# Mutating a minibinder against Ciona macrophage migration inhibitory factor

The target is macrophage migration inhibitory factor from Ciona, and the binder is a helical miniprotein of 72 residues.

Target sequence: MPEITIQTNVSSDKIASDLQEIVVELVSQHLNKPKANICVTVLTDLWMSFGESEEPCACCTVTSIVDFNAETCEKLAALLMPPLQKALGVSGTRFYLQFHEITAGIMGFQGTTVKVVRERKQSS

Starting binder: SEKEAQLAEARAKLAAAREAYEGNDEAYDERLEDLRDYLIEVGDDEDLDWNQIERQLIEVQYLHQKQQEAAQ

Here is the predicted structure of the unmutated complex.
Amino acid sequence: MPEITIQTNVSSDKIASDLQEIVVELVSQHLNKPKANICVTVLTDLWMSFGESEEPCACCTVTSIVDFNAETCEKLAALLMPPLQKALGVSGTRFYLQFHEITAGIMGFQGTTVKVVRERKQSS
Amino acid sequence: SEKEAQLAEARAKLAAAREAYEGNDEAYDERLEDLRDYLIEVGDDEDLDWNQIERQLIEVQYLHQKQQEAAQ
Repeated sequence: MPEITIQTNVSSDKIASDLQEIVVELVSQHLNKPKANICVTVLTDLWMSFGESEEPCACCTVTSIVDFNAETCEKLAALLMPPLQKALGVSGTRFYLQFHEITAGIMGFQGTTVKVVRERKQSS
Repeated sequence: SEKEAQLAEARAKLAAAREAYEGNDEAYDERLEDLRDYLIEVGDDEDLDWNQIERQLIEVQYLHQKQQEAAQ
């Protein structure tokens, strides 16, 4: 169920062609979610600034049904950010990662919620 | 209960991964993957007991990464 959005001013031709595969692998490994449930969006060539500079930068958001707390997010940031900044070609001082917790009851899927979809599977 | 049995199994797999990490055991990757597959199959990411196991798995991965970084 994770959704990952990456926003960067880095040009698409300067980003590795396998960035989406790298993101899927990282998220699957560290959030412990099946790859089939991971949605990745990469927005490149954006007009962005960070710290009053237009040098390469990025902002990433991870939305997932995970119990995010400060201690867990600190560890997840340490696991996720170094390989992401390397893959994007951005400095760690110009890269934000946000964690958005969502529940199955407020995540829409297949014309209903993830909660309802899961209950249907458990009942069958 | 089935939930209690599944939680006990997951906790055993977590202990195996943690032991392999602490012992610098080459089987760490295998034990980590075994737990991860089990959580995907039977876990419930909105259950407090399952969430605690996931947090501990993330912690083991973090500590392992820090150990690997220090060895470089």

The site combines target helices, bearing His30, Lys75, Leu76, Ala78 and Leu79, with loops around Asn32, Asp67 and Ala104. The binder meets it with helix 2, helix 3 and the loop between them. All structures here are computed, and whether a mutation helps, harms or preserves binding is likewise calculated rather than measured. Each step mutates the parent sequence, meaning the best design so far, and is compared with it.

Step 1. The grip of the Y62L variant on the target is predicted to loosen greatly. Binder Tyr62, on helix 3, lies against target Lys75 and Ala78, whereas the leucine variant cannot be placed reliably. A broad ring probably covers this helical surface better than a branched chain does. Tyrosine stays.

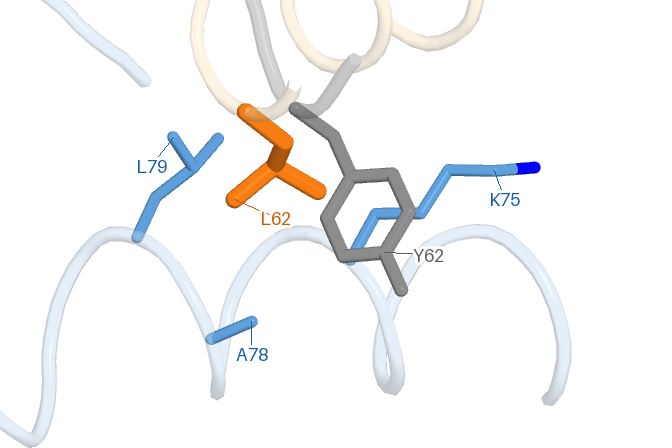
Y62L, laid onto the parent's pose, with the old side chain gray, the new one orange and target Lys75, Ala78 and Leu79 blue. Throughout, dashed lines are the polar contacts of just the one model drawn; the description keeps to bonds found in a majority of the models.

Step 2. Should the binder carry E46D, its affinity is expected to fall. In the binder's loop, Glu46 touches target Ile65 and Ala104 and hydrogen bonds to the Ala104 backbone. Aspartate keeps only the touch on Ala104, and a new contact between binder Arg55 and target Thr72 does not compensate. The charge is unchanged, so shorter reach is the likely fault, and Glu46 remains.

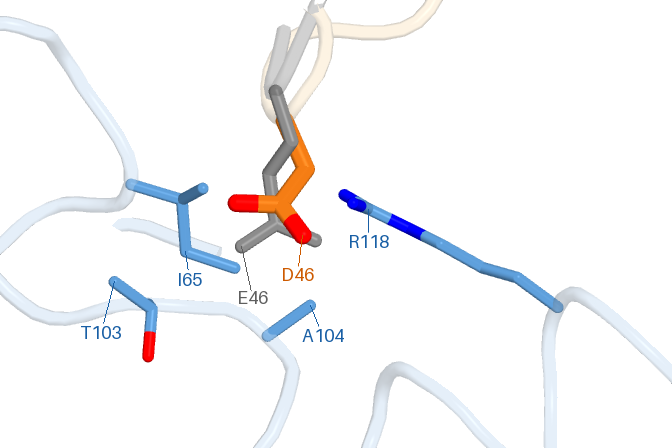
E46D beside target Ile65, Thr103, Ala104 and Arg118.

Step 3. Variant R55V brings a large predicted loss of affinity. Arg55, on binder helix 3, forms a salt bridge with target Asp67, while valine only grazes target Thr72. Binder Asn51 also loses its contact with Asp67. Valine seems too short to engage the target from here, and it is dropped.

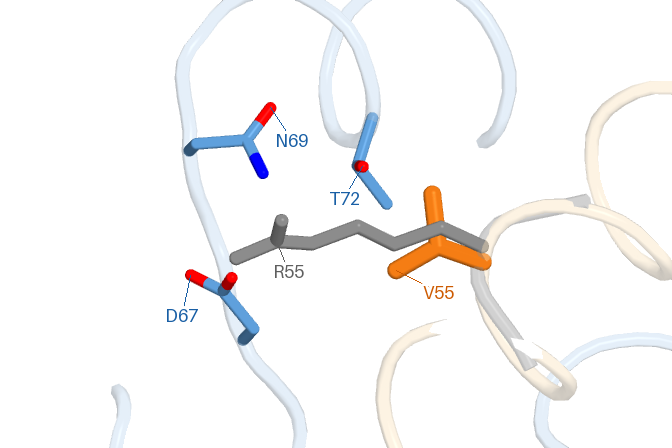
R55V with target Asp67, Asn69 and Thr72.

Step 4. With R36Q, the modelled grip tightens. Arg36, on binder helix 2, simply rests against target Gln29 and Asn32. Gln36 still lies against Asn32, but also hydrogen bonds to the Gln29 backbone and, through its own backbone, to Asn32. These bonds plausibly explain the gain, and R36Q enters the parent sequence.

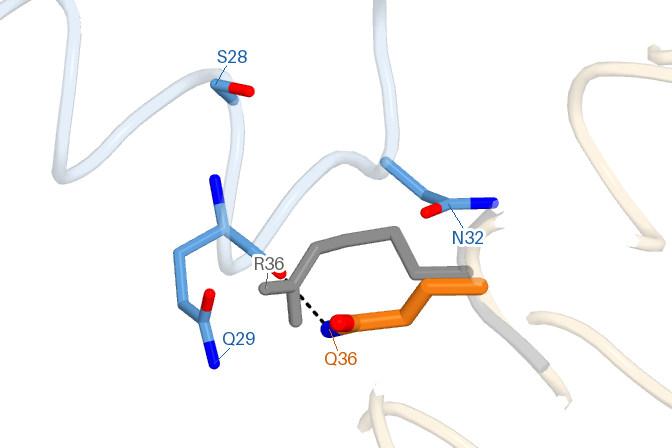
R36Q near target Ser28, Gln29 and Asn32.

Step 5. If the binder carries E54Q, its predicted affinity rises. Glu54, on binder helix 3, only brushes target His30, Leu31 and Asn32, whereas glutamine hydrogen bonds to the Leu31 backbone. An amide can donate a hydrogen bond to a backbone carbonyl and a carboxylate cannot, which may be why so small a change matters. E54Q is carried forward.

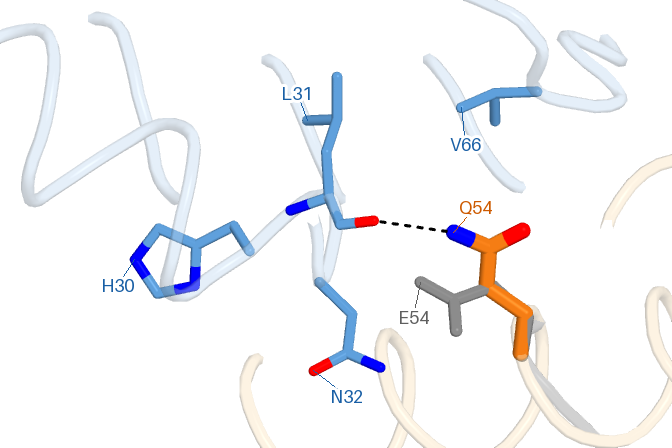
E54Q among target His30, Leu31, Asn32 and Val66.

Step 6. For I58N, the computed result is a steep loss of affinity. Ile58, on binder helix 3, sits against target Leu76, and with asparagine no dependable bound arrangement emerges. A small polar group is presumably a poor partner for leucine. The parent keeps Ile58.

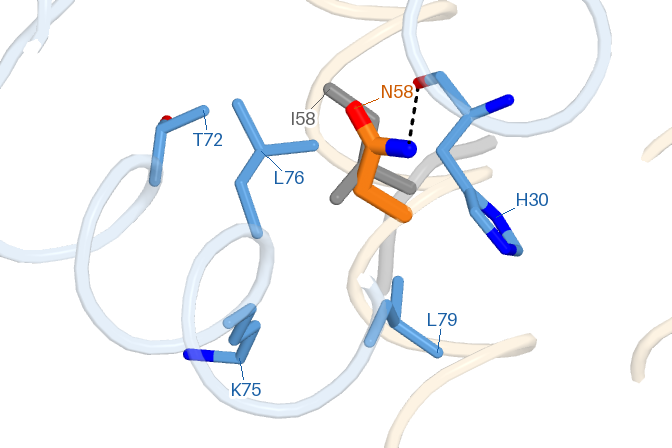
I58N with target His30, Thr72, Lys75, Leu76 and Leu79.

Step 7. The hold of the L57I variant is predicted to weaken. Leu57, on binder helix 3, leans on target Asn32, but isoleucine finds no lasting contact, and the backbone bond from binder Gln36 to Asn32 disappears. Binder Ile40 and Gln61 pick up contacts with target Asn32 and Leu79 respectively, apparently too little in return. Branching near the backbone may fit poorly here, and Leu57 stays.

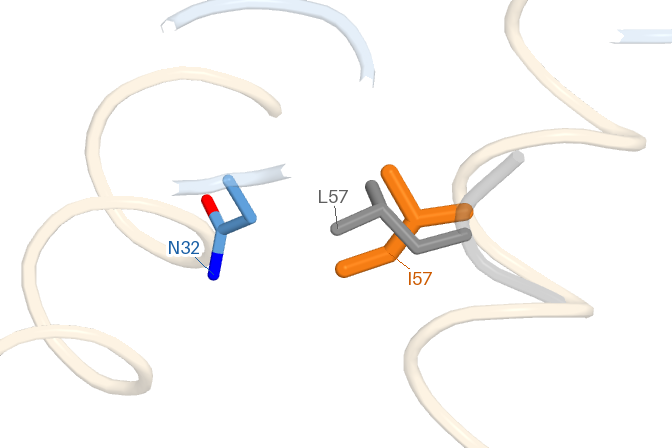
L57I next to target Asn32.

Step 8. Should the binder carry Y62F, its affinity is expected to hold about steady. Phenylalanine meets target Lys75 and Ala78 as tyrosine does, and binder Gln61 gains contact with target Leu79. This suggests that the ring matters and the hydroxyl adds little. With no clear gain, the parent is unchanged.

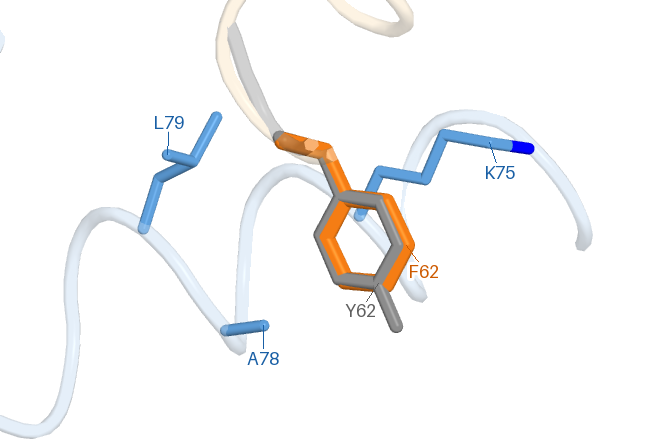
Y62F against target Lys75, Ala78 and Leu79.

Step 9. Variant I58Y gives a large drop in predicted affinity. Where isoleucine contacts target Leu76, tyrosine leaves the binder without a trustworthy placement. The ring may be too bulky, though there are no reliable new contacts to confirm it. The mutation is discarded.

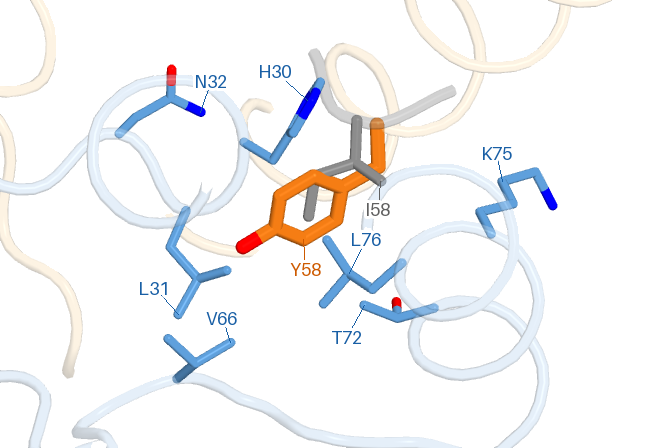
I58Y amid target His30, Leu31, Val66, Thr72 and Leu76.

Step 10. The computed grip loosens with L57H. Histidine touches target Asn32 as leucine does, and binder Leu39 and Ile40 now touch it too. However, binder Gln36 trades its hydrogen bonds with target Gln29 and Asn32 for one to the Ser28 backbone. The cost probably lies in this disturbed neighbour, and Leu57 is retained.

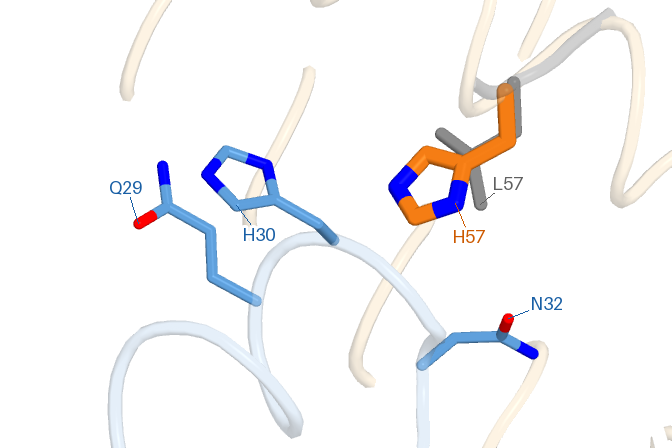
L57H beside target Gln29, His30 and Asn32.

Step 11. If the binder carries I58M, its predicted affinity falls sharply. Methionine keeps the contact with target Leu76 and adds Thr72, but binder Gln54 loses its bond to target Leu31, and binder Leu57 leaves target Asn32. The longer chain appears to unseat its neighbours, so hydrophobicity alone seems insufficient. Ile58 stays.

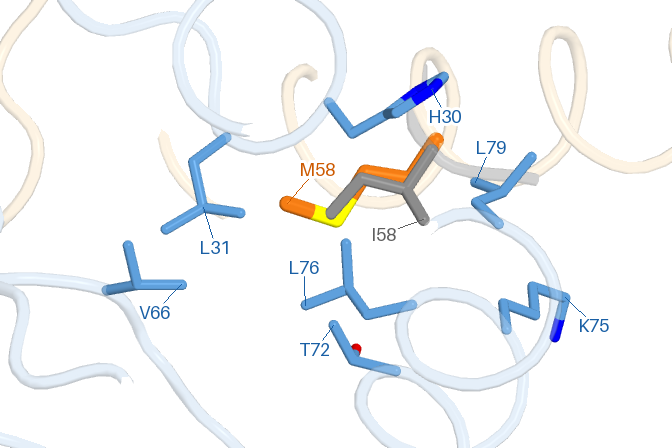
I58M with target His30, Leu31, Thr72 and Leu76.

Step 12. For L39R, the prediction is a severe loss of affinity. Leu39, on binder helix 2, hardly reaches target Asn32, yet the arginine variant has no convincing bound position. So light a contact does not explain so large an effect. The parent keeps leucine.

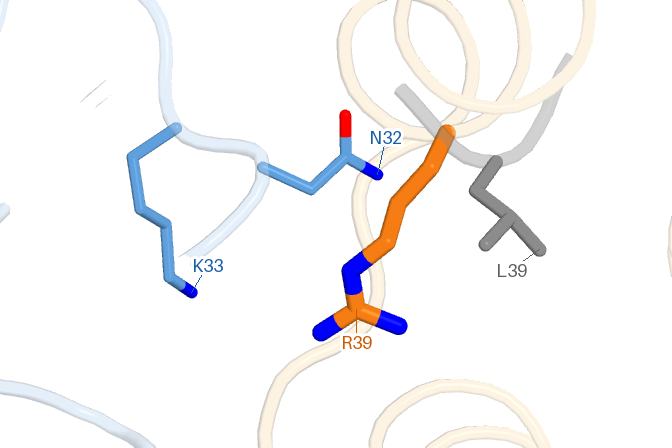
L39R near target Asn32 and Lys33.

Step 13. The grip of the Y62I variant is modelled as far looser. Tyrosine's contacts with target Lys75 and Ala78 give way to an uncertain complex, as with leucine. Both aliphatic replacements fare badly while phenylalanine is tolerated, strengthening the case for an aromatic ring. Tyr62 remains.

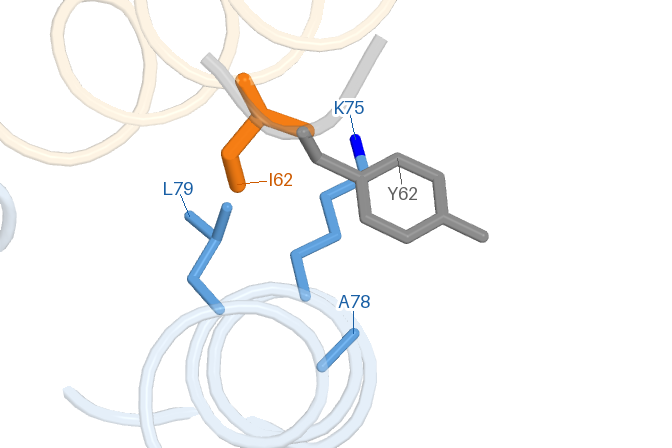
Y62I facing target Lys75, Ala78 and Leu79.

Step 14. Should the binder carry N51R, its affinity is predicted to rise. Asn51, on binder helix 3, rests on target Asp67. Arginine preserves that contact and extends to a salt bridge with target Glu101, while binder Gln61 gains contact with target Leu79. The new charge pair is the likelier cause, since the Leu79 contact also appears in step 8 without benefit. N51R joins the parent sequence.

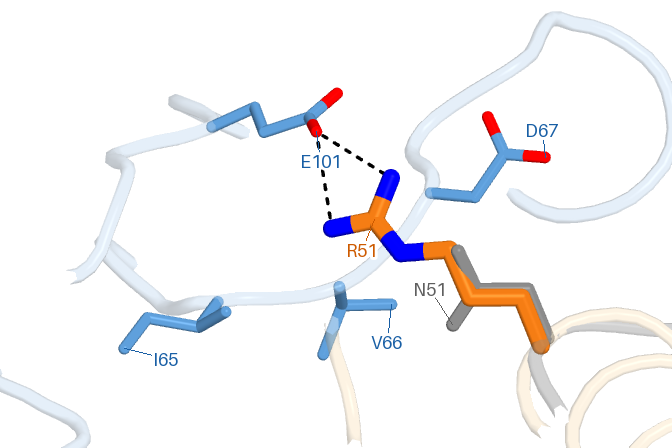
N51R with target Ile65, Val66, Asp67 and Glu101.

Step 15. Variant R51Y shows a large computed loss of affinity. Tyrosine lies against target Val66 and Asp67, and binder Leu39 gains contact with target Asn32, but the salt bridge to target Glu101 is gone. Extra packing seems a poor substitute for that charge pair, and Arg51 is kept.

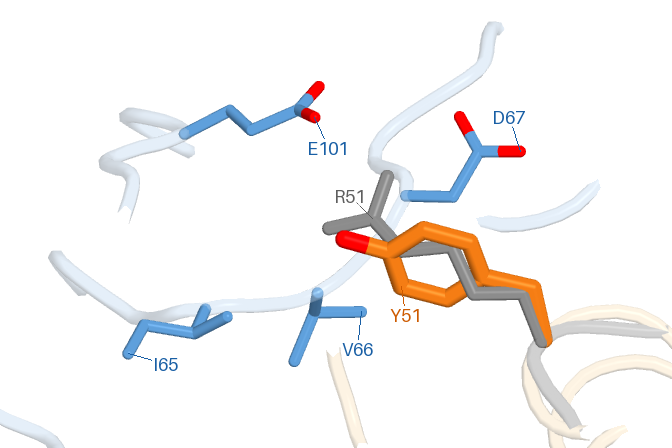
R51Y beside target Ile65, Val66, Asp67 and Glu101.

Step 16. With R55Y, the predicted grip neither tightens nor loosens appreciably. Arginine's salt bridge to target Asp67 is replaced by ring contacts with target Glu71, Thr72 and Lys75, plus a hydrogen bond to Lys75. Binder Glu59 also no longer sits near the like-charged Glu71. The exchange appears even, and the parent keeps Arg55.

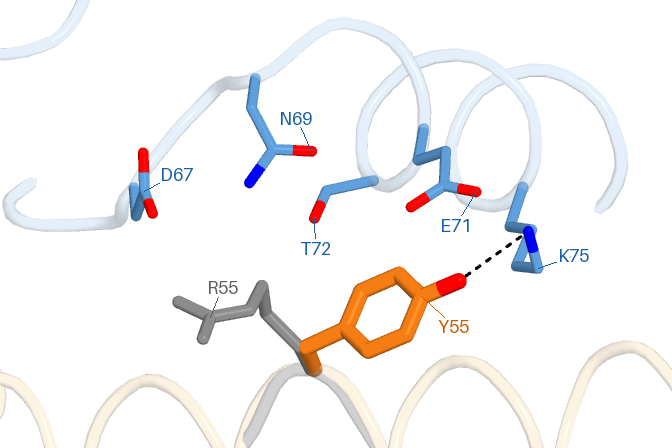
R55Y among target Asp67, Glu71, Thr72 and Lys75.

Step 17. If the binder carries I58Q, its expected affinity falls steeply. Isoleucine's contact with target Leu76 is exchanged for a complex that cannot be modelled with confidence. Glutamine is longer than asparagine yet also fares badly, suggesting that added reach cannot rescue a polar group here. Ile58 is retained.

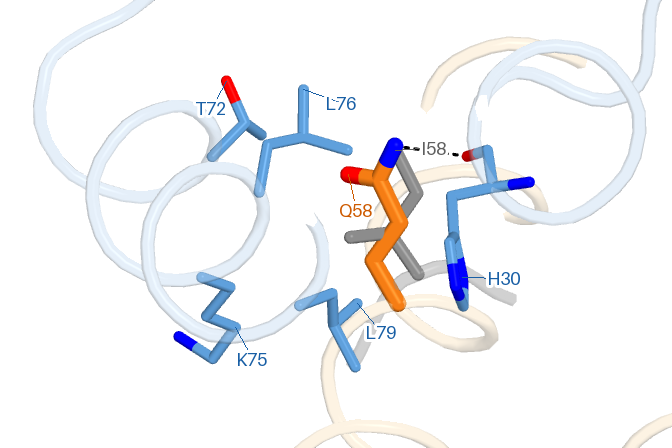
I58Q near target His30, Thr72, Lys75, Leu76 and Leu79.

Step 18. Variant I40V is roughly level with the parent in predicted affinity. Ile40, on binder helix 2, rests on target Pro34, while the smaller valine only skims Pro34 and Asn32. That contact probably contributes little, and the parent is unchanged.

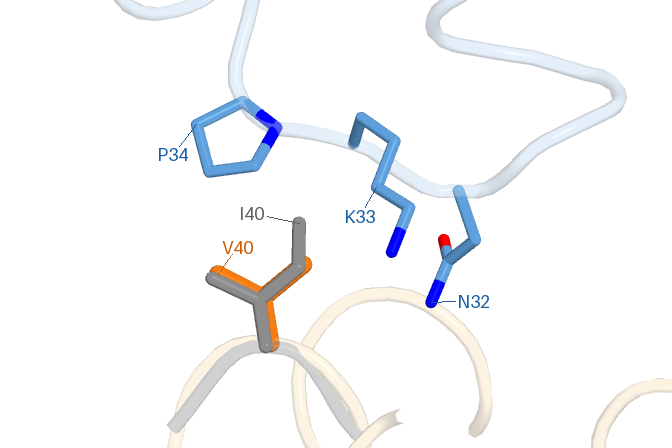
I40V with target Asn32, Lys33 and Pro34.

Step 19. The modelled grip of the R55K variant stays about the same. Lysine forms a salt bridge with target Glu71 in place of arginine's with target Asp67. Either acidic partner seems to serve, and Arg55 stays.

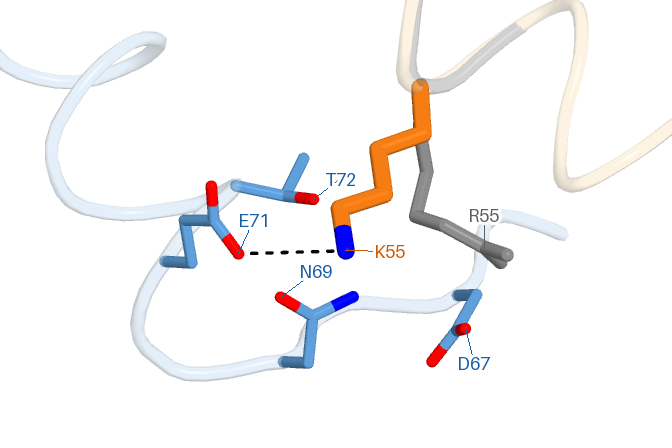
R55K beside target Asp67, Asn69, Glu71 and Thr72.

The best design overall is R36Q+N51R+E54Q, which is predicted to bind far better than the start and has a confidently modelled interface.

Final binder: SEKEAQLAEARAKLAAAREAYEGNDEAYDERLEDLQDYLIEVGDDEDLDWRQIQRQLIEVQYLHQKQQEAAQ

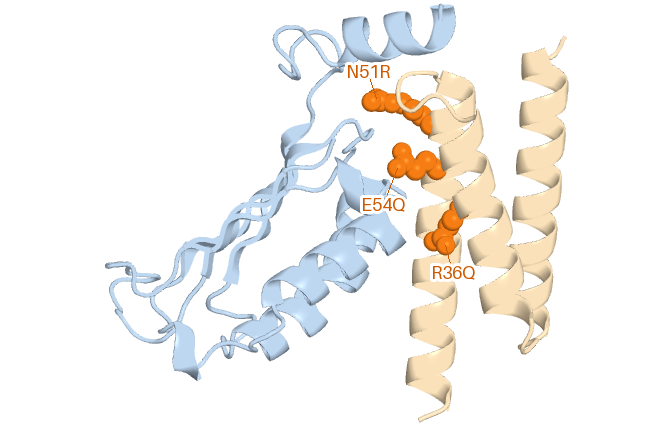
The final complex, with the target pale blue, the binder pale orange and the side chains of R36Q+N51R+E54Q as orange spheres.

The predictions favor a binder that meets the target's helices with closely fitted nonpolar side chains: isoleucine at 58 against target Leu76, and an aromatic ring at 62 against target Lys75 and Ala78. Binder Gln61 and Gln65, untested here, add hydrogen bonds to target His30 and the Ala78 backbone. Glutamines at binder positions 36 and 54 suit the backbone of target Gln29 and Leu31, with leucine at 57 resting on target Asn32.

Among the charged positions, the predictions favor arginine at 51 to reach target Glu101 and glutamate at 46 to reach the target's Ala104 backbone, beside the untested binder Asp45, which pairs with target Lys33 and Arg118. Binder position 55 accepts arginine, lysine or tyrosine, all long enough to engage the target, and position 40 tolerates valine. The changes to avoid in the binder are polar, bulky or longer residues at 58, aliphatic ones at 62, shortening at 46 or to valine at 55, isoleucine or histidine at 57, tyrosine at 51 and arginine at 39.